# Swapping side chains on a nanobody against an acyl carrier protein

The target is an acyl carrier protein from Rhodospirillales, and the binder is a 114-residue nanobody. Every structure and outcome here comes from a prediction model, with no experimental check.

Target sequence: MVQKTKAAETPELSQEDIQKIKKIIIERVWVDENEIIPEASLKDDLDFDSLDFIELIMVLEKDFRIHIDNEEMEDIQTVADLYEAVSIRLAQK

Starting design: QVQLVESGGGLVQAEGSLRLSCLVSGDVSMDNSIGWYRQAPGKQREFVARILRSGTILYADSVRGRFTISKDNSKKTLYLQMGSLQPEDTAVYYCRLIYRGRYWGQGTQVTVSS

Residues are numbered sequentially along each chain, with no antibody numbering scheme.

The nanobody sits on an acidic patch of helix and loop. Its framework residues Tyr37, Arg45 and Trp104 gather around the target's Trp30, joined by Arg96 from CDR3. In CDR2, Arg50 pairs with the target's Glu35, while Leu52 and Arg53 lie along the target's Ile37, Ala40, Asp44 and Asp45. Ser33 in CDR1 also meets that Asp45, and CDR3 reaches the target's Asp47.

Each trial swaps one or two binder residues in the best design so far and is compared with it.

## CDR3 and CDR2 on the acidic patch

Trial 1 is Gly101Arg, at a CDR3 glycine that only brushes the target's Asp47. Does it strengthen the binder's hold?

Prediction: No, binding gets weaker. The model cannot place the variant with confidence. Arginine looks a natural partner for aspartate, but the loop may need glycine's flexibility.

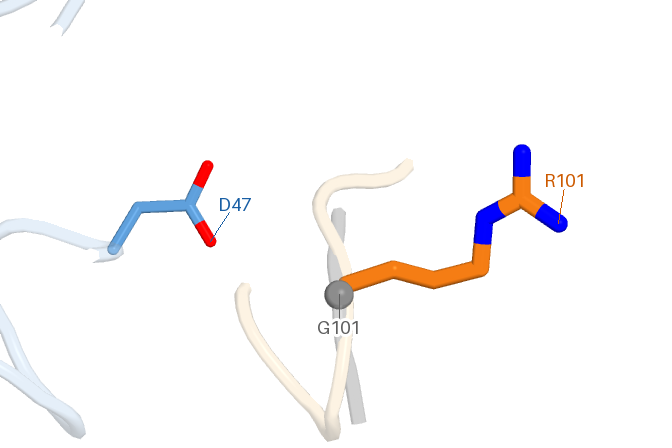
Gly101Arg near the target's Asp47, with the old side chain gray, the new one orange and target residues blue. Only one of the repeated predictions is pictured each time, with dashes for its possible hydrogen bonds; the description keeps to bonds found in a majority of the models.

Trial 2 combines Arg50Asn and Arg96Lys. Arg50 forms a salt bridge with the target's Glu35 and hydrogen bonds to its Asp45 backbone. Arg96 lies against the target's Trp30 and bonds to its backbone. How does the pair change affinity?

Prediction: It probably lowers it sharply. No reliable pose emerges. Short, neutral asparagine cannot form the salt bridge, though this trial cannot separate the two swaps.

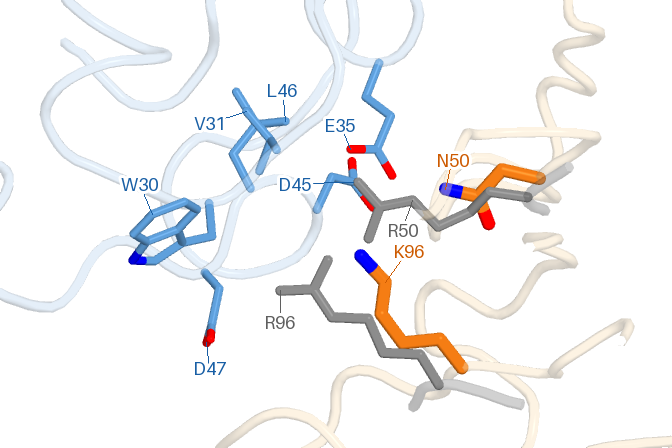
Arg50Asn and Arg96Lys among target residues including Trp30, Glu35 and Asp45.

Trial 3 is Leu52Phe. The leucine rests on the target's Ile37, Ala40 and Asp45. Would this variant be preferred over the best design so far?

Prediction: Yes, it binds better, and Phe52 is carried forward. The ring keeps those contacts and adds the target's Glu35. The binder's Leu58 lets go of the target's Glu35 and Ile37, and its Phe47 leaves Asn34. One broad ring probably covers this partly hydrophobic spot better.

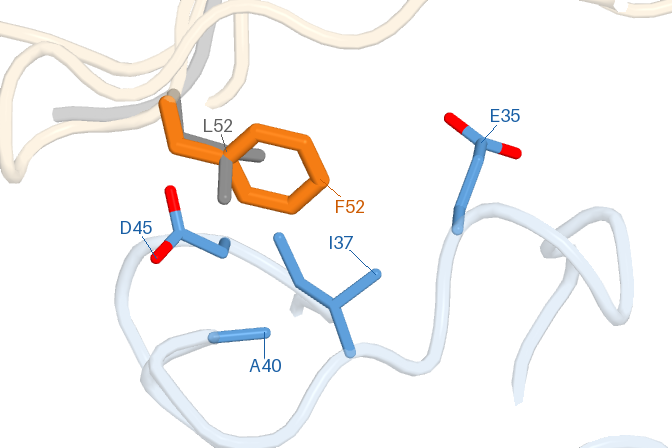
Leu52Phe with the target's Glu35, Ile37, Ala40 and Asp45.

Trial 4 pairs Phe52Ser, at that same ring, with Gly101Ala, at the edge of the target's Asp47. True or false: these swaps make a weaker binder.

Prediction: True, it becomes much weaker. The model finds no convincing arrangement. Serine is probably too small and polar to replace the ring, although the alanine may share the blame.

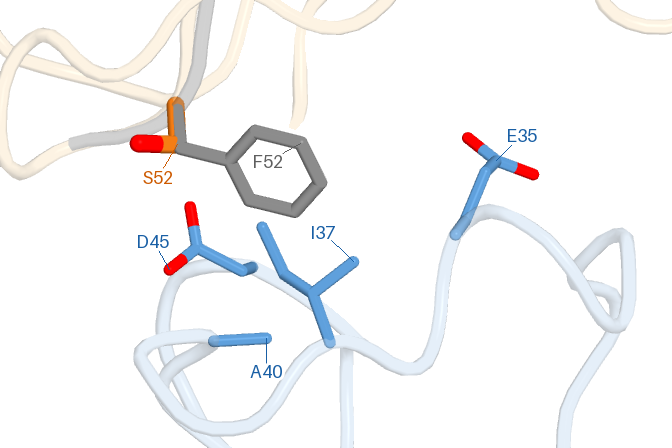
Phe52Ser laid onto the earlier design's pose, with the target's Glu35, Ile37, Ala40 and Asp45.

Trial 5 makes Ile98His and Arg102Asn in CDR3. Ile98 leans on the target's Asp44 and Asp47, and Arg102 forms a salt bridge with that Asp47. Is the binder worse afterward?

Prediction: Yes, it binds far worse. His98 hydrogen bonds to the target's Asp47 but leaves Asp44, and Asn102 hardly reaches Asp47. The binder's Arg96 takes over the salt bridge, and its Phe47 gains a backbone bond to the target's Asp32. These gains apparently cannot replace the lost packing and charge.

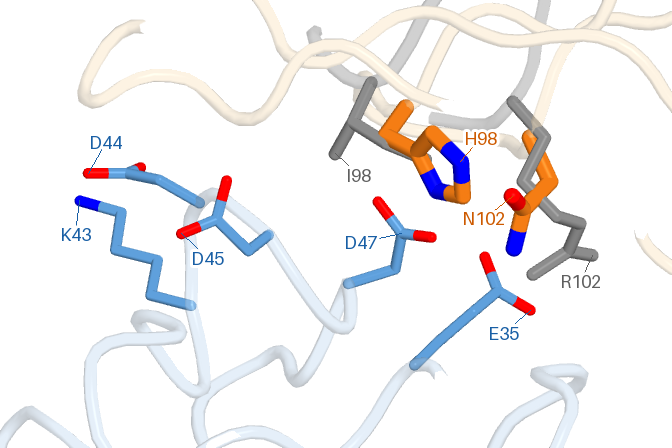
Ile98His and Arg102Asn near the target's Asp44, Asp45 and Asp47.

## Along CDR2

Trial 6 is Thr56His, where the threonine grazes the target's Ile37 and Glu39. Is it worth synthesizing for tighter binding?

Prediction: No, it probably binds worse. Histidine settles against the target's Ile37 and hydrogen bonds to Glu39. That looks like a gain, so the contacts do not explain the result.

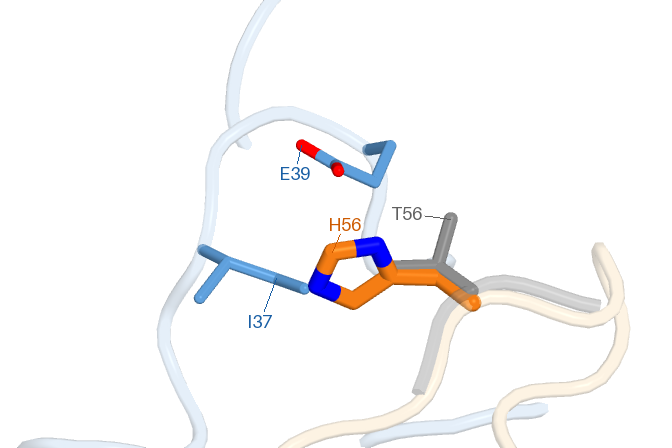
Thr56His beside the target's Ile37 and Glu39.

Trial 7 is Tyr59Asp, at a position with no lasting contact with the target. Does it tighten the hold?

Prediction: No, binding weakens. The aspartate makes no lasting contact either, so any effect is presumably indirect.

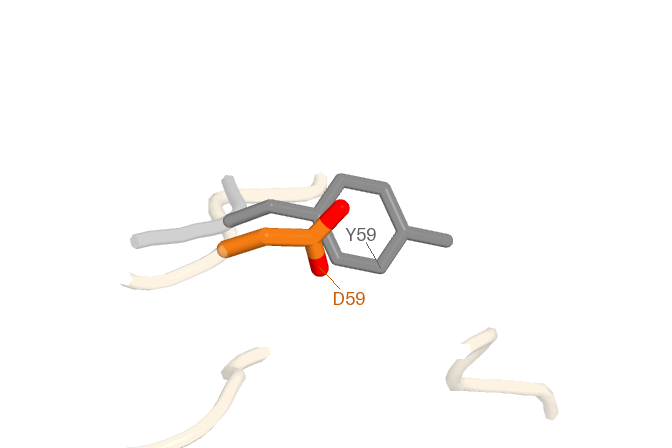
Tyr59Asp, with no target residue close enough to be drawn.

Trial 8 combines Arg50Lys and Ser54Ala. Arg50 holds the target's Glu35 and Asp45 backbone, while Ser54 skims its Glu39. What happens to affinity?

Prediction: It probably falls. Lys50 keeps both of arginine's links and packs against the target's Glu35, while Ala54 loses touch. The binder's Leu58, Arg96 and Ile98 even gain contacts, leaving no clear cause for the drop.

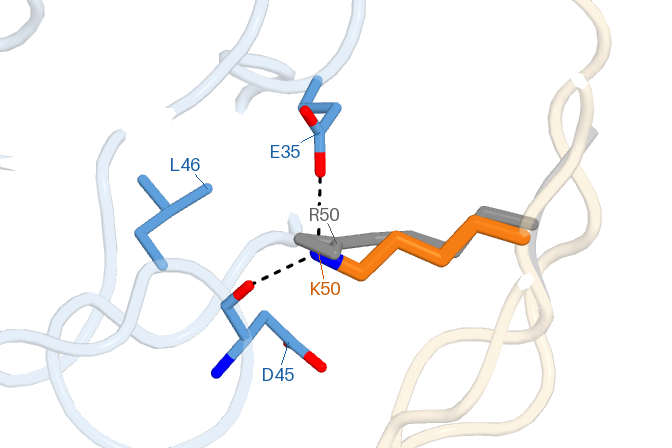
Arg50Lys with the target's Glu35, Asp45 and Leu46.

## Around the target's Trp30, Asp44 and Asp45

Trial 9 pairs Arg96Tyr with Ile98His. Arg96 contacts the target's Trp30, and Ile98 its Asp44 and Asp47. Would this variant be preferred?

Prediction: No, the best design so far binds much better. Tyr96 leaves the target's Trp30 and only grazes Asp45. His98 packs against the target's Asp44 and Asp47 and hydrogen bonds to both. Both His98 variants fare badly despite new bonds, which hints at a preference for isoleucine, but neither tests it alone.

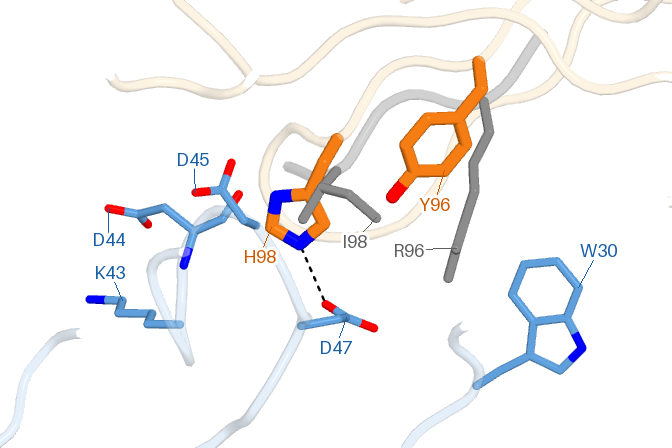
Arg96Tyr and Ile98His near the target's Trp30, Asp44 and Asp47.

Trial 10 makes Ser33Pro and Arg53Lys. Ser33 hydrogen bonds to the target's Asp45. Arg53 bonds to the same residue through its own backbone and now has a salt bridge with the target's Asp44. True or false: this pair weakens the binder.

Prediction: True, and by a wide margin. The pose becomes uncertain. Proline has no hydrogen bond donor and restricts the backbone, making it a plausible but unproven culprit.

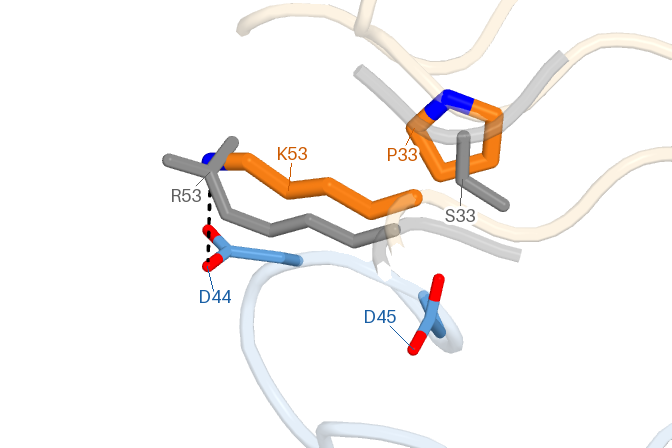
Ser33Pro and Arg53Lys beside the target's Asp44 and Asp45.

Trial 11 combines Arg53Met and Arg96Lys, changing the arginines that meet the target's Asp44 and Trp30, respectively. Is this a worse binder?

Prediction: No, it binds better, and both swaps are carried forward. Met53 gives up the salt bridge but keeps the backbone bond and lies across the target's Asp44 and Asp45. Lys96 makes only glancing contact with the target's Trp30 and Glu35. Neither arginine appears essential, though the gain cannot be assigned to one swap.

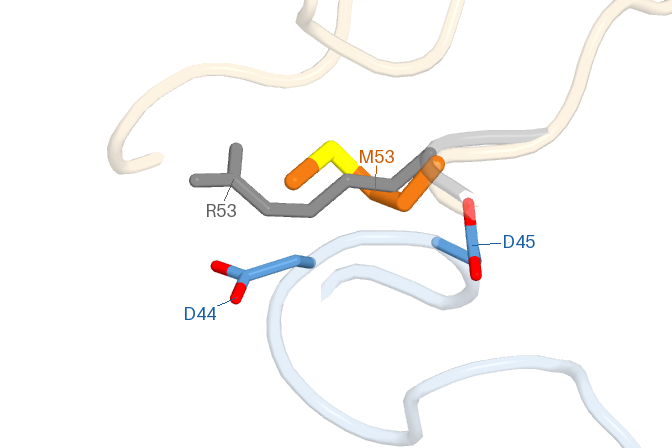
Arg53Met with the target's Asp44 and Asp45.

## The edges of the interface

Trial 12 tries Tyr59Asp on the updated design, where the tyrosine still stands clear of the target. Is it worth making for tighter binding?

Prediction: Probably not, as binding looks unchanged. Tyr59 stays. The aspartate again has no stable partner, and the contacts do not explain why it hurts in trial 7 but not here.

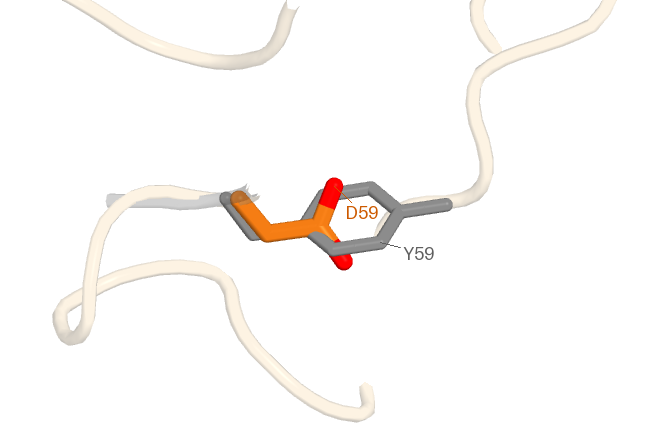
Tyr59Asp in the updated design, with no target residue near enough to draw.

Trial 13 is Gly101Asn, at the glycine bordering the target's Asp47. Does it strengthen binding?

Prediction: No, binding gets weaker. Asn101 finds no regular partner, although the binder's Ile98 and Arg102 gain packing against the target's Asp45 and Asp47, respectively. As with arginine, a side chain here may disturb the loop's shape.

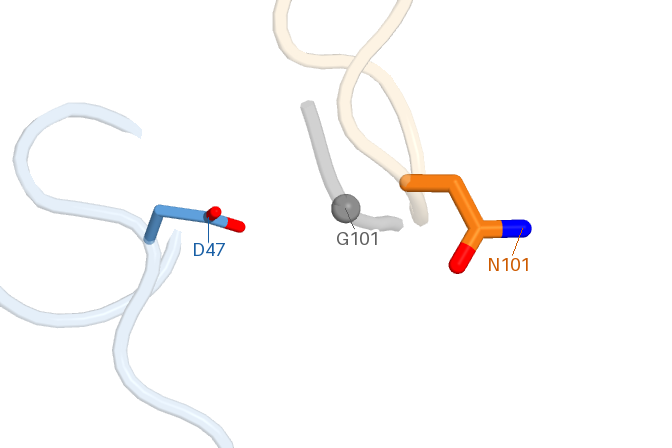
Gly101Asn near the target's Asp47.

## The center of the interface

Trial 14 makes Phe52Leu and Met53Arg, restoring two starting residues. Phe52 spans the target's Glu35, Ile37, Ala40 and Asp45, and Met53 covers its Asp44 and Asp45. How does affinity respond?

Prediction: It probably drops steeply. Leu52 loses the target's Glu35, and Arg53 loses its packing against Asp45. The binder's Leu58 returns to the target's Glu35 and Ile37, apparently without compensating. Lys96 is still present, so it cannot by itself account for the progress so far.

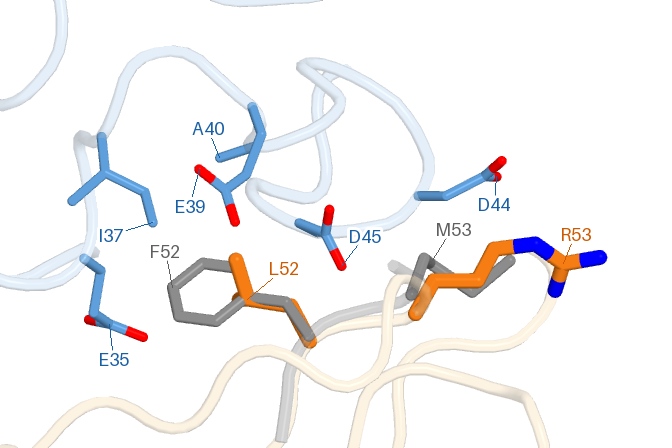
Phe52Leu and Met53Arg with target residues including Glu35, Ile37, Asp44 and Asp45.

Trial 15 is Arg50Lys alone, at the arginine linking the target's Glu35 and Asp45 backbone. Would this variant be preferred?

Prediction: No, the best design so far binds far better. Lysine keeps both links, and the binder's CDR3 gains contacts, so the contacts alone do not explain it. Arginine's flat guanidinium group may bridge the two sites with better geometry than a single amine.

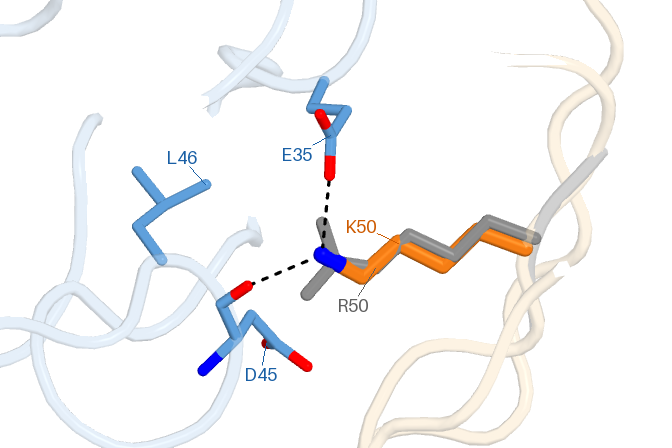
Arg50Lys with the target's Glu35, Asp45 and Leu46.

Trial 16 is Lys96Ser. The lysine only brushes the target's Trp30 and Glu35. True or false: this makes the binder weaker.

Prediction: False, it becomes stronger, and Ser96 is carried forward. Serine has no persistent target contact, but the binder's Arg102 now hydrogen bonds to the target's Trp30 backbone, and its Ile98 gains packing against the target's Asp45. A small residue probably leaves these neighbors room to settle.

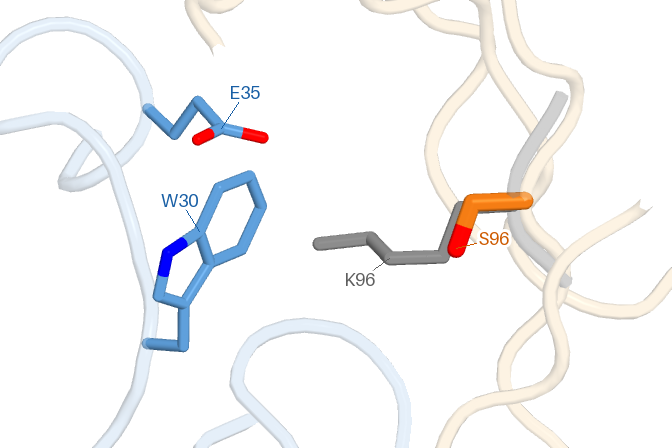
Lys96Ser near the target's Trp30 and Glu35.

Trial 17 is Arg50Asn alone. Arg50 now forms salt bridges with both the target's Glu35 and Asp45, and retains its backbone bond. Is the binder worse afterward?

Prediction: Yes, it binds far worse. The model cannot settle on a pose. Asparagine lacks arginine's reach and charge, which could also account for trial 2.

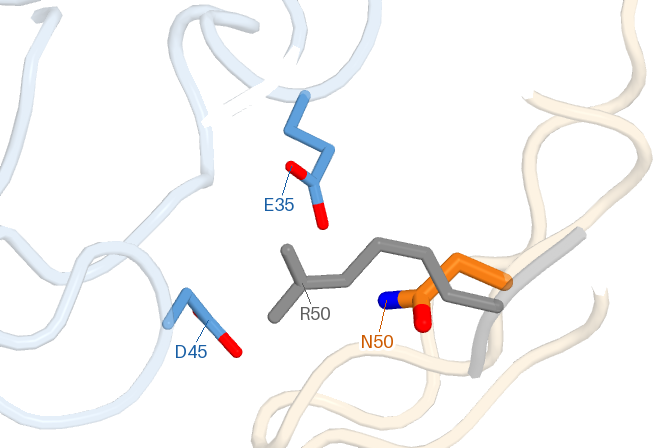
Arg50Asn with the target's Glu35 and Asp45.

## What this target wants

The overall best design comes from trial 16 and differs from the start by Leu52Phe, Arg53Met and Arg96Ser. It has a confidently modelled interface and is predicted to bind far better than the starting design.

Final design: QVQLVESGGGLVQAEGSLRLSCLVSGDVSMDNSIGWYRQAPGKQREFVARIFMSGTILYADSVRGRFTISKDNSKKTLYLQMGSLQPEDTAVYYCSLIYRGRYWGQGTQVTVSS

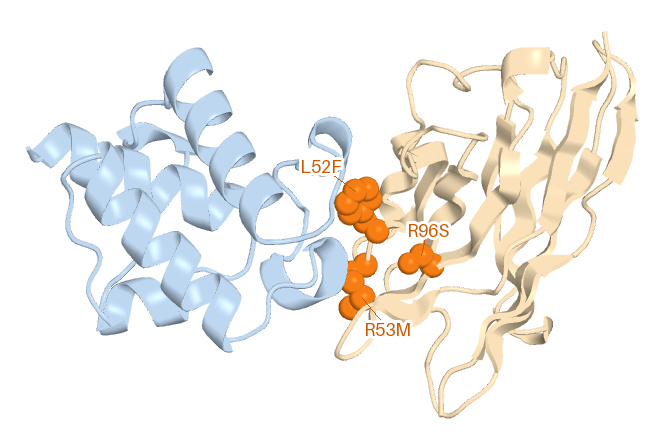
The whole final complex, with the target pale blue, the binder pale orange and side chains that differ from the start as orange spheres.

The predictions favor an interface centered on the binder's CDR2. Position 50 needs arginine between the target's Glu35 and Asp45, and even lysine falls short. Position 52 suits an aromatic ring over the target's Ile37 and Ala40. Methionine at 53 fits along the target's Asp44 and Asp45, although it is never tested alone.

In CDR3, the predictions favor a small serine at 96 and glycine at 101. Ile98 and Arg102 look worth keeping, as does the hydrogen bond from Ser33 in CDR1, though that evidence comes from paired swaps. The binder's Tyr37, Arg45 and Trp104 surround the target's Trp30 in both the starting and final designs, and remain untested.

The predictions argue against replacing Arg50, shrinking Phe52, adding a side chain at 101 or placing histidine at 56, and Tyr59Asp offers no gain. Acidic as this target is, the best design carries two fewer arginines than the start. What the predictions favor is well-placed positive charge with close packing around it.